A site that mixes methionines, leucines and aromatic rings with acidic side chains poses a chemical problem: a binder must cover the greasy surface while leaving polar groups a partner or access to water. Here that site lies on a class I SAM-dependent methyltransferase from Rhizobium rhizogenes, and the binder is a 64-residue, three-helix minibinder.

Target sequence: MSTEHWPRIEGILTNIENSAGNYLEIGPGNGYSIKYMAENKFSAGQCYGIDLSQEMINCCIPKTIDLKNVHLETADFCDWEPPKNTYFDLIFSMEVFYYFKNMGEAINKAASLLSDGGELVVMVDFFLENPVSHSWPEQMGLSLALWSKDQYADSFIKSGLSDVSQVLISGGQLEDGLTLCTRGRRLLR

Starting binder: SSSPKDDTKARIAAMQHMFLAEDHAAENGISPQELRRLFSEVISLVKAGRPREALELLKRFLAQ

Predicted complex (target, then binder):
Amino acid sequence: MSTEHWPRIEGILTNIENSAGNYLEIGPGNGYSIKYMAENKFSAGQCYGIDLSQEMINCCIPKTIDLKNVHLETADFCDWEPPKNTYFDLIFSMEVFYYFKNMGEAINKAASLLSDGGELVVMVDFFLENPVSHSWPEQMGLSLALWSKDQYADSFIKSGLSDVSQVLISGGQLEDGLTLCTRGRRLLR
Amino acid sequence: SSSPKDDTKARIAAMQHMFLAEDHAAENGISPQELRRLFSEVISLVKAGRPREALELLKRFLAQ
Repeated sequence: MSTEHWPRIEGILTNIENSAGNYLEIGPGNGYSIKYMAENKFSAGQCYGIDLSQEMINCCIPKTIDLKNVHLETADFCDWEPPKNTYFDLIFSMEVFYYFKNMGEAINKAASLLSDGGELVVMVDFFLENPVSHSWPEQMGLSLALWSKDQYADSFIKSGLSDVSQVLISGGQLEDGLTLCTRGRRLLR
Repeated sequence: SSSPKDDTKARIAAMQHMFLAEDHAAENGISPQELRRLFSEVISLVKAGRPREALELLKRFLAQ
């Protein structure tokens, strides 16, 4: 199990400040991180999870069924609209953004859904500076966008986000263990 | 590696279901050896132009 995601995510999510606002997870997978956020950082708030795949949402439901502050939906994020007047204090995604046909537009949309002071956090293992990741889409016959660290950062900046920063996170095995975390905030000006 | 049009959706779904299968195996104590066998068969089916069968194989694994 060299590809477990929680150890790489944990350091980021456990440092998020508690909030009574709204949390969006794009691609909550098996529900582990959205459950953590609903029980801990956004326990006084509302948590939303969207995934293109109903099968993914079905796997998320058992982990969150007893949590009244979790709302799951099968949807394509690029066509999705949140509930009216809903903005997010944190939008988080792990291993999803490079599936979007136009990543720049997806990042721009995510930024537009942030509340004042809200933060976007995008984590990916598939990026230019992580060569071990480059064969993954090819093995499945997929041609996905292979962005560099700088392209992620530039896209955040072009989407109007401030305080854009990046960190490389080592995971499991030494040679396979790079995750890029890009984050930025929407600041009132 | 045949047509990218109709197969692309199935290939993406299969890759996403492989992530689900990893988590499922970790949660249920399914051996790494069993998971590697599953993934090897999934990749073989995808390379043979049969990504929908690969997806069904993954769905069966997830149902156990």

All structures and outcomes are model predictions, and experiments might show different effects on binding. Each variant makes swaps in the baseline, the best binder so far, and is compared with it.

## Variant 1: A14I + M18Y + E27L

In the binder's first helix, M18 rests on target M140, A14 grazes it, and E27 has no steady partner. Predicted binding is weaker with the three swaps. The variant cannot be placed reliably on the target, so crowding of M140 by two larger side chains is only a possibility.

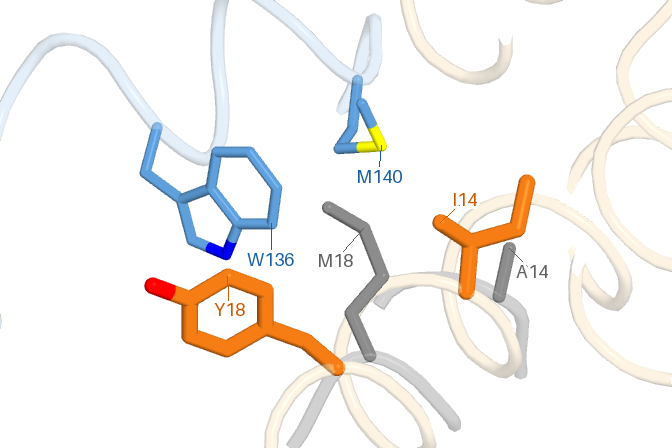
M18Y and A14I near target W136 and M140, with old side chains gray, new ones orange and target residues blue. These views use one predicted model apiece and draw its polar contacts as dashes; a bond that most other predictions lack is treated as absent in the text.

## Variant 2: T8N + A14R + E22D

Binder T8, A14 and E22 only brush target L142, M140 and M1, respectively. The variant ranks worse. Its placement is uncertain, leaving no contacts to explain why.

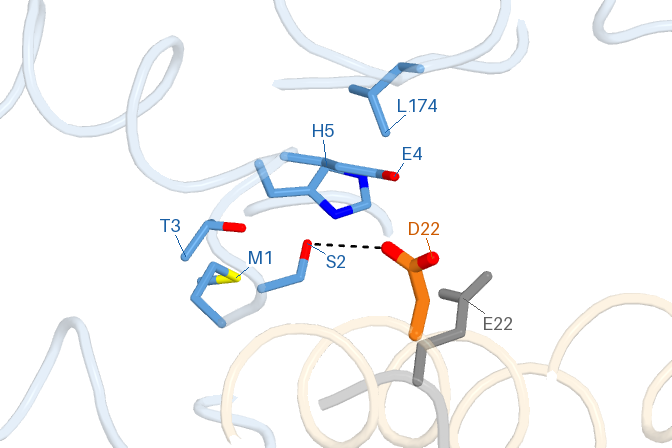
E22D near target M1, S2, T3, E4, H5 and L174.

## Variant 3: L62A

L62, in the binder's third helix, makes no lasting contact with the target. Predicted binding is essentially unchanged, and the baseline keeps leucine. Alanine makes no steady contact either, suggesting that this position lies outside the interface.

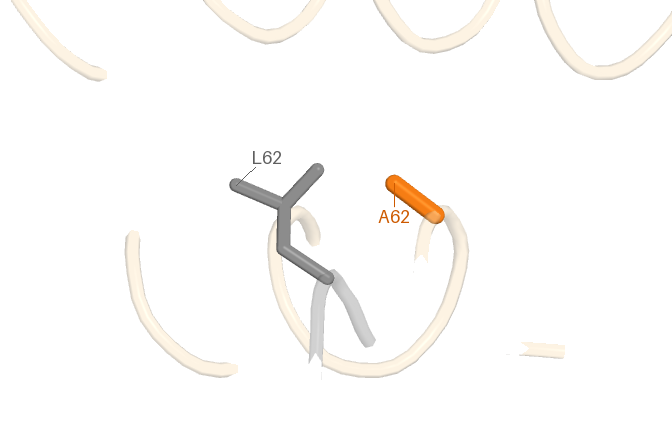
L62A, with no target residue close enough to draw.

## Variant 4: R11Y + M15W + F19R

Binder R11 hydrogen-bonds to the backbone of target M140 and lies against L142. Binder M15 covers target Y99 and M140, while F19 skims target H5, E95 and Y99. Together the swaps are predicted to destabilize the complex. No dependable pose emerges, so the lost arginine, the bulky tryptophan and the relocated charge all remain possible causes.

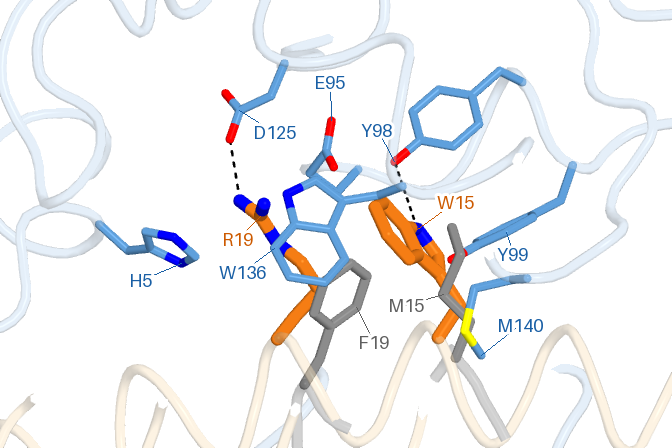
M15W and F19R near target H5, E95, Y99, W136 and M140.

## Variant 5: T8E + M15S + K59L

Binder T8 grazes target L142, M15 sits on target Y99 and M140, and K59, in the third helix, forms a salt bridge with target E55. Predicted binding is stronger, and all three swaps enter the baseline.

S15 hydrogen-bonds to target Y99 and W136 while still touching M140. L59 lies against target E55 without the charge pair, and E8 remains peripheral. Binder R11 gains a bond to the backbone of target G141, and F19 settles against target E95. Giving the polar groups of tyrosine and tryptophan a partner plausibly helps, although serine's share is not isolated.

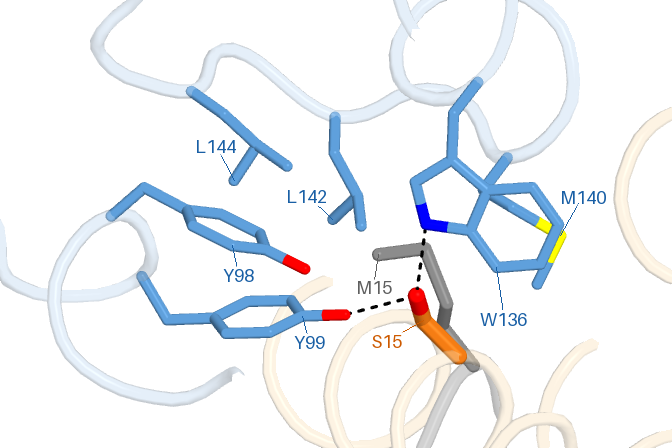
M15S among target Y98, Y99, W136, M140, L142 and L144.

## Variant 6: E22T + I43H + V46Y

Binder E22 now hydrogen-bonds to target H5. On the binder's second helix, I43 and V46 meet target Q139 and M140, respectively. The variant ranks far worse, with no trustworthy pose. Threonine may fall short of H5, or the two rings may fit poorly where compact branched side chains sat.

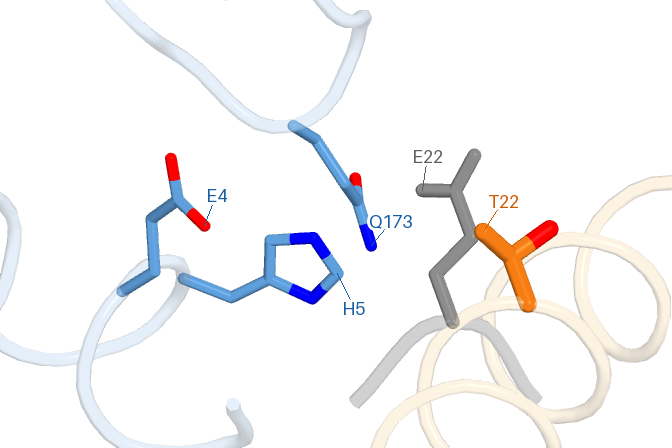
E22T near target E4, H5 and Q173.

## Variant 7: S15H

Binder S15 hydrogen-bonds to target Y99 and W136 and contacts M140. With this single swap, predicted binding is improved, and H15 joins the baseline.

Histidine keeps the Y99 bond, gives up the W136 bond, and nestles among target Y99, W136, M140 and L142. Its ring probably fills more space than serine while still offering a polar nitrogen. Elsewhere, binder K9 reaches target L52, F19 meets target W136, and K47 forms a salt bridge with target E138.

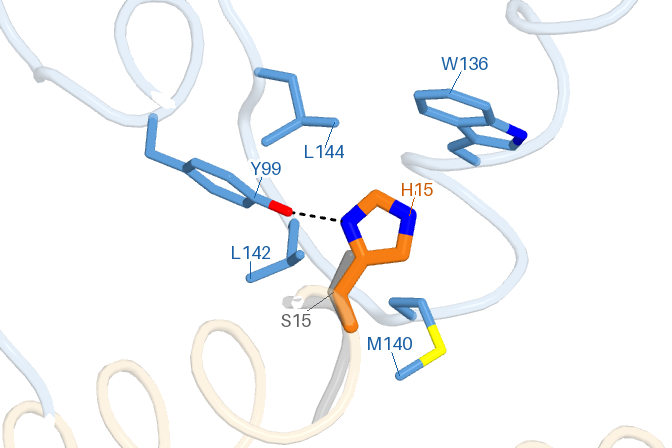
S15H among target Y99, W136, M140, L142 and L144.

## Variant 8: K9E + H15F + H17Q

Binder K9 leans on target L52, H15 bonds to target Y99, and H17 lies across target E55 and M56. Predicted binding is much weaker.

F15 still contacts target Y99, W136 and L142 and adds P137, but it cannot make the hydrogen bond. E9 has no steady partner, and Q17 only skims target M56. The result fits a need for polarity at position 15, though the other swaps may share the blame.

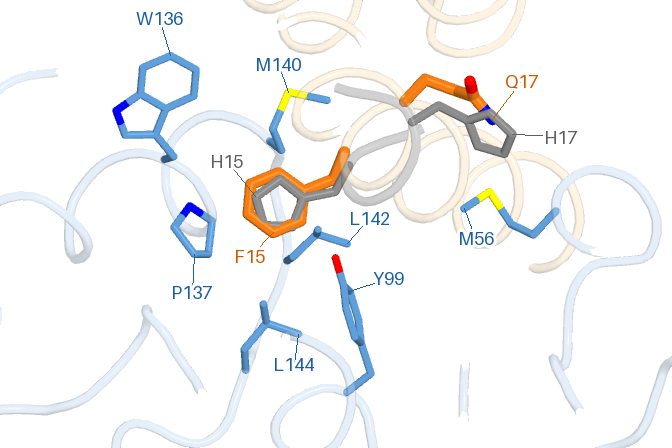
H15F and H17Q near target M56, Y99, W136, P137 and L142.

## Variant 9: F19L

The ring of binder F19 rests against target E95 and W136. This swap alone is predicted to destabilize the complex greatly. Leucine scarcely reaches E95 and loses W136, and the salt bridge from binder K47 to target E138 also disappears. Hydrophobicity alone seems insufficient here: spanning the two target residues probably takes the length and flat face of a ring.

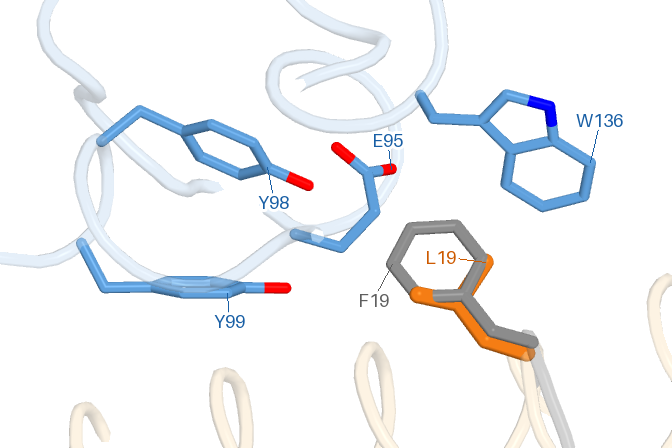
F19L near target E95, Y98, Y99 and W136.

## Variant 10: K47Q

K47, in the binder's second helix, pairs with the charge of target E138. The variant ranks about the same, so lysine stays. Glutamine hydrogen-bonds to the backbone of target E138 and Q139. Either these bonds compensate for the salt bridge, or the bridge contributes little.

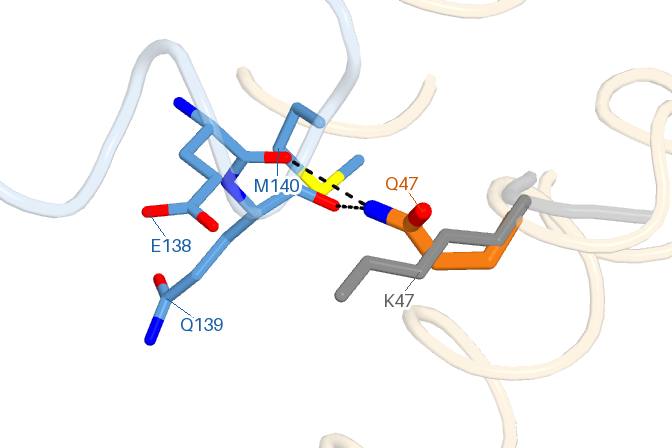
K47Q near target E138, Q139 and M140.

## Variant 11: K5R + K9I + H17A

Binder K5 has no regular partner, K9 touches target L52, and H17 contacts target E55 and M56. The combination is predicted to stabilize the complex and becomes the baseline.

R5 forms a salt bridge with target D76, and I9 covers target L52 and S53. A17 only grazes target M56, but binder A13 now rests on that methionine, and binder Q16 hydrogen-bonds to target Y99 and the E95 backbone. A smaller residue at 17 may let the helix settle while the other two secure its beginning, though their contributions cannot be separated.

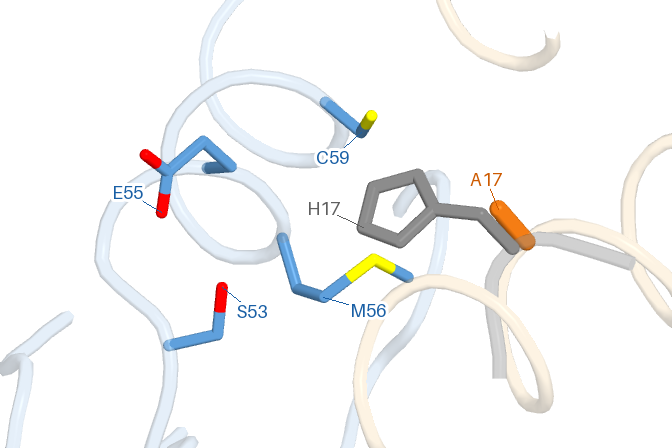
H17A near target S53, E55, M56 and C59.

## Variant 12: S2L + A10F + A26G

Neither S2, in the binder's opening loop, nor A10 has a steady contact, and A26 just brushes target E4. This variant ranks better, and its three swaps are carried forward.

F10 lies against target E55, L2 stays free, and G26 lightly touches target M1 and T3. Binder R11 moves its backbone bond from target G141 to M140, and target L142 gains contact with binder I12 while losing H15. The surface covered by the new ring is a plausible, unproven source of the gain.

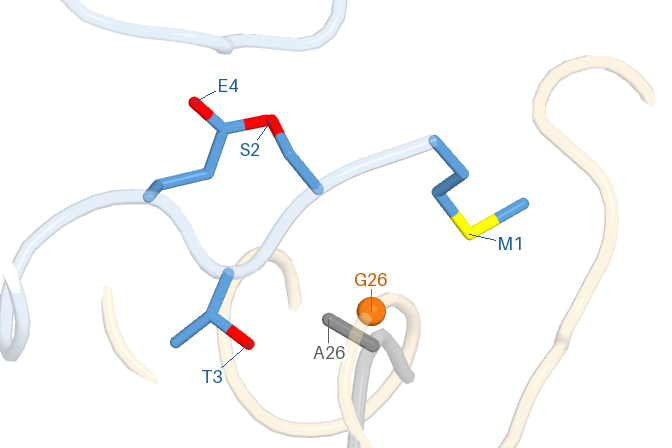
A26G near target M1, S2, T3 and E4.

## Variant 13: E8R + R11P + D23S

Binder E8 skims target L142, and R11 bonds to the backbone of target M140. Binder D23 contacts target T3 and E4 and bonds to the H5 backbone. Predicted binding is sharply reduced.

R8 reaches target K101 and P11 still touches target L142, but both backbone bonds vanish, as does the salt bridge from binder R5 to target D76. Proline, lacking an amide hydrogen, may also distort the helix.

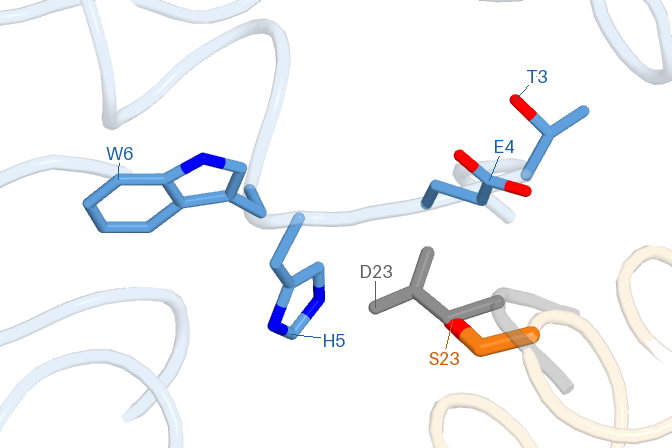
D23S near target T3, E4, H5 and W6.

## Variant 14: A14Q + D23S + L59P

Binder A14 grazes target M140, D23 holds the backbone of target H5, and L59 rests on target E55. The result ranks far worse than the baseline.

Q14 gains contact with M140, but S23 touches H5 without bonding and P59 leaves E55. Binder Q16 and L20 also lose target M56, and F19 loses target W136. Because D23S again comes with a proline in a helix, either the missing bond or a disturbed fold could be responsible.

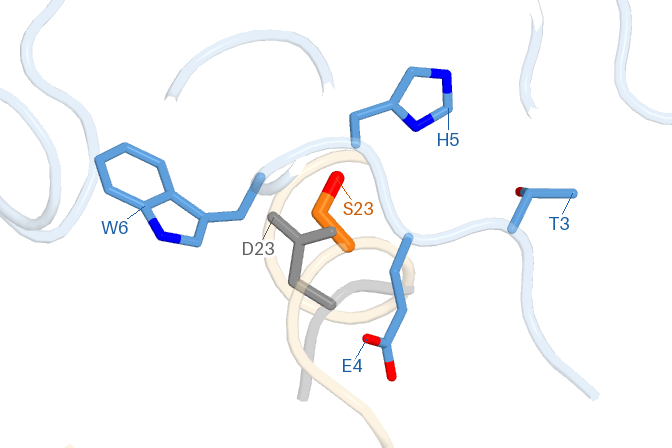
D23S beside target T3, E4, H5 and W6.

## Variant 15: I12F + A17R + E22F

Binder I12 sits against target Y99 and L142, A17 brushes target M56, and E22 now only skirts target S2, E4 and H5. With these swaps, predicted binding is far weaker.

F12 meets target V96, Y98 and Y99, R17 lies on target M56, and F22 reaches target W136 and E175. However, the binder shifts, and its H15 loses both the bond and the contact with target Y99. The added bulk seems to win new contacts at the expense of better ones.

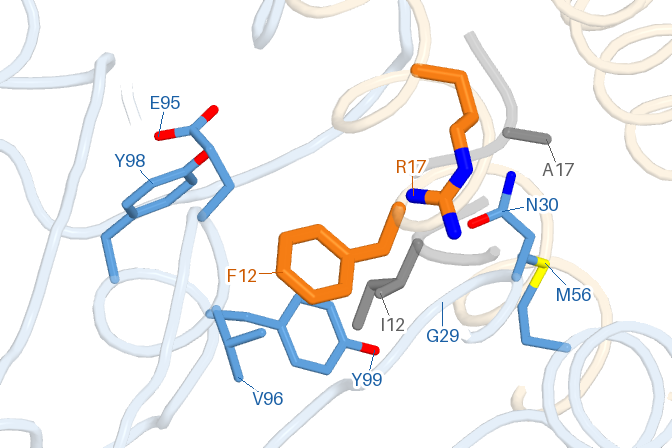
I12F and A17R near target M56, E95, V96, Y98 and Y99.

## Variant 16: I9M + L20Q + D23E

Binder I9 covers target L52 and S53, L20 spans target G29, N30 and M56, and D23 bonds to the backbone of target H5. Predicted binding is greatly reduced.

M9 keeps only L52, and E23 touches H5 without the bond. Q20 bonds to the backbone of N30, but target M56 loses its contacts with binder positions 13, 16 and 20. Uncovering that methionine is probably costly, and glutamate may be too long to replace aspartate despite its equal charge.

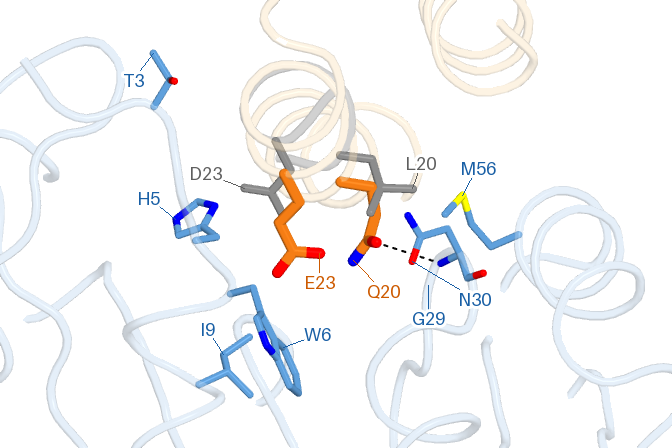
D23E and L20Q near target T3, H5, G29, N30 and M56.

## The resulting design

Variant 12 is the best overall and ranks far better than the start. It carries S2L + K5R + T8E + K9I + A10F + M15H + H17A + A26G + K59L.

Final binder: SLSPRDDEIFRIAAHQAMFLAEDHAGENGISPQELRRLFSEVISLVKAGRPREALELLLRFLAQ

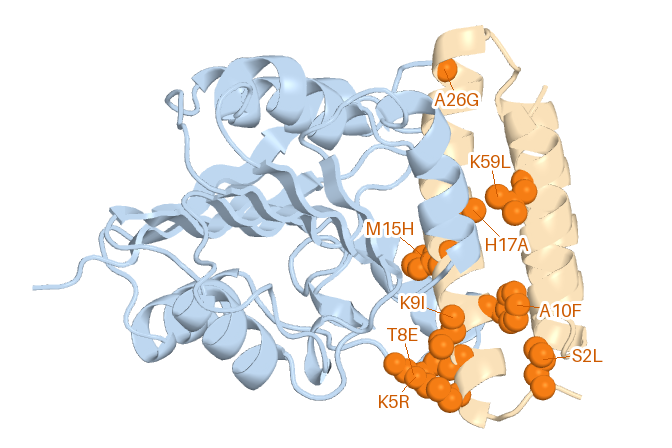
The final complex, with the target pale blue, the binder pale orange and side chains that differ from the start as orange spheres.

The predictions favor an interface carried by the binder's first helix. Single swaps give the firmest lessons: position 15 prefers histidine, a ring that can hydrogen-bond to target Y99, over serine, and position 19 prefers phenylalanine over leucine against target E95 and W136.

Combined swaps suggest arginine at 5 for target D76, hydrophobic side chains at 9, 10, 12 and 20, and a small residue at 17 beside target M56. They also support keeping binder R11 and D23, which bond to the target's backbone. From the other helices, binder I43, V46 and L59 add nonpolar contacts, while position 47 accepts glutamine and 62 accepts alanine.

The predictions argue against helical prolines, uncovering target M56, and bulk that pulls binder H15 away from target Y99, although each of these warnings rests on several swaps made together.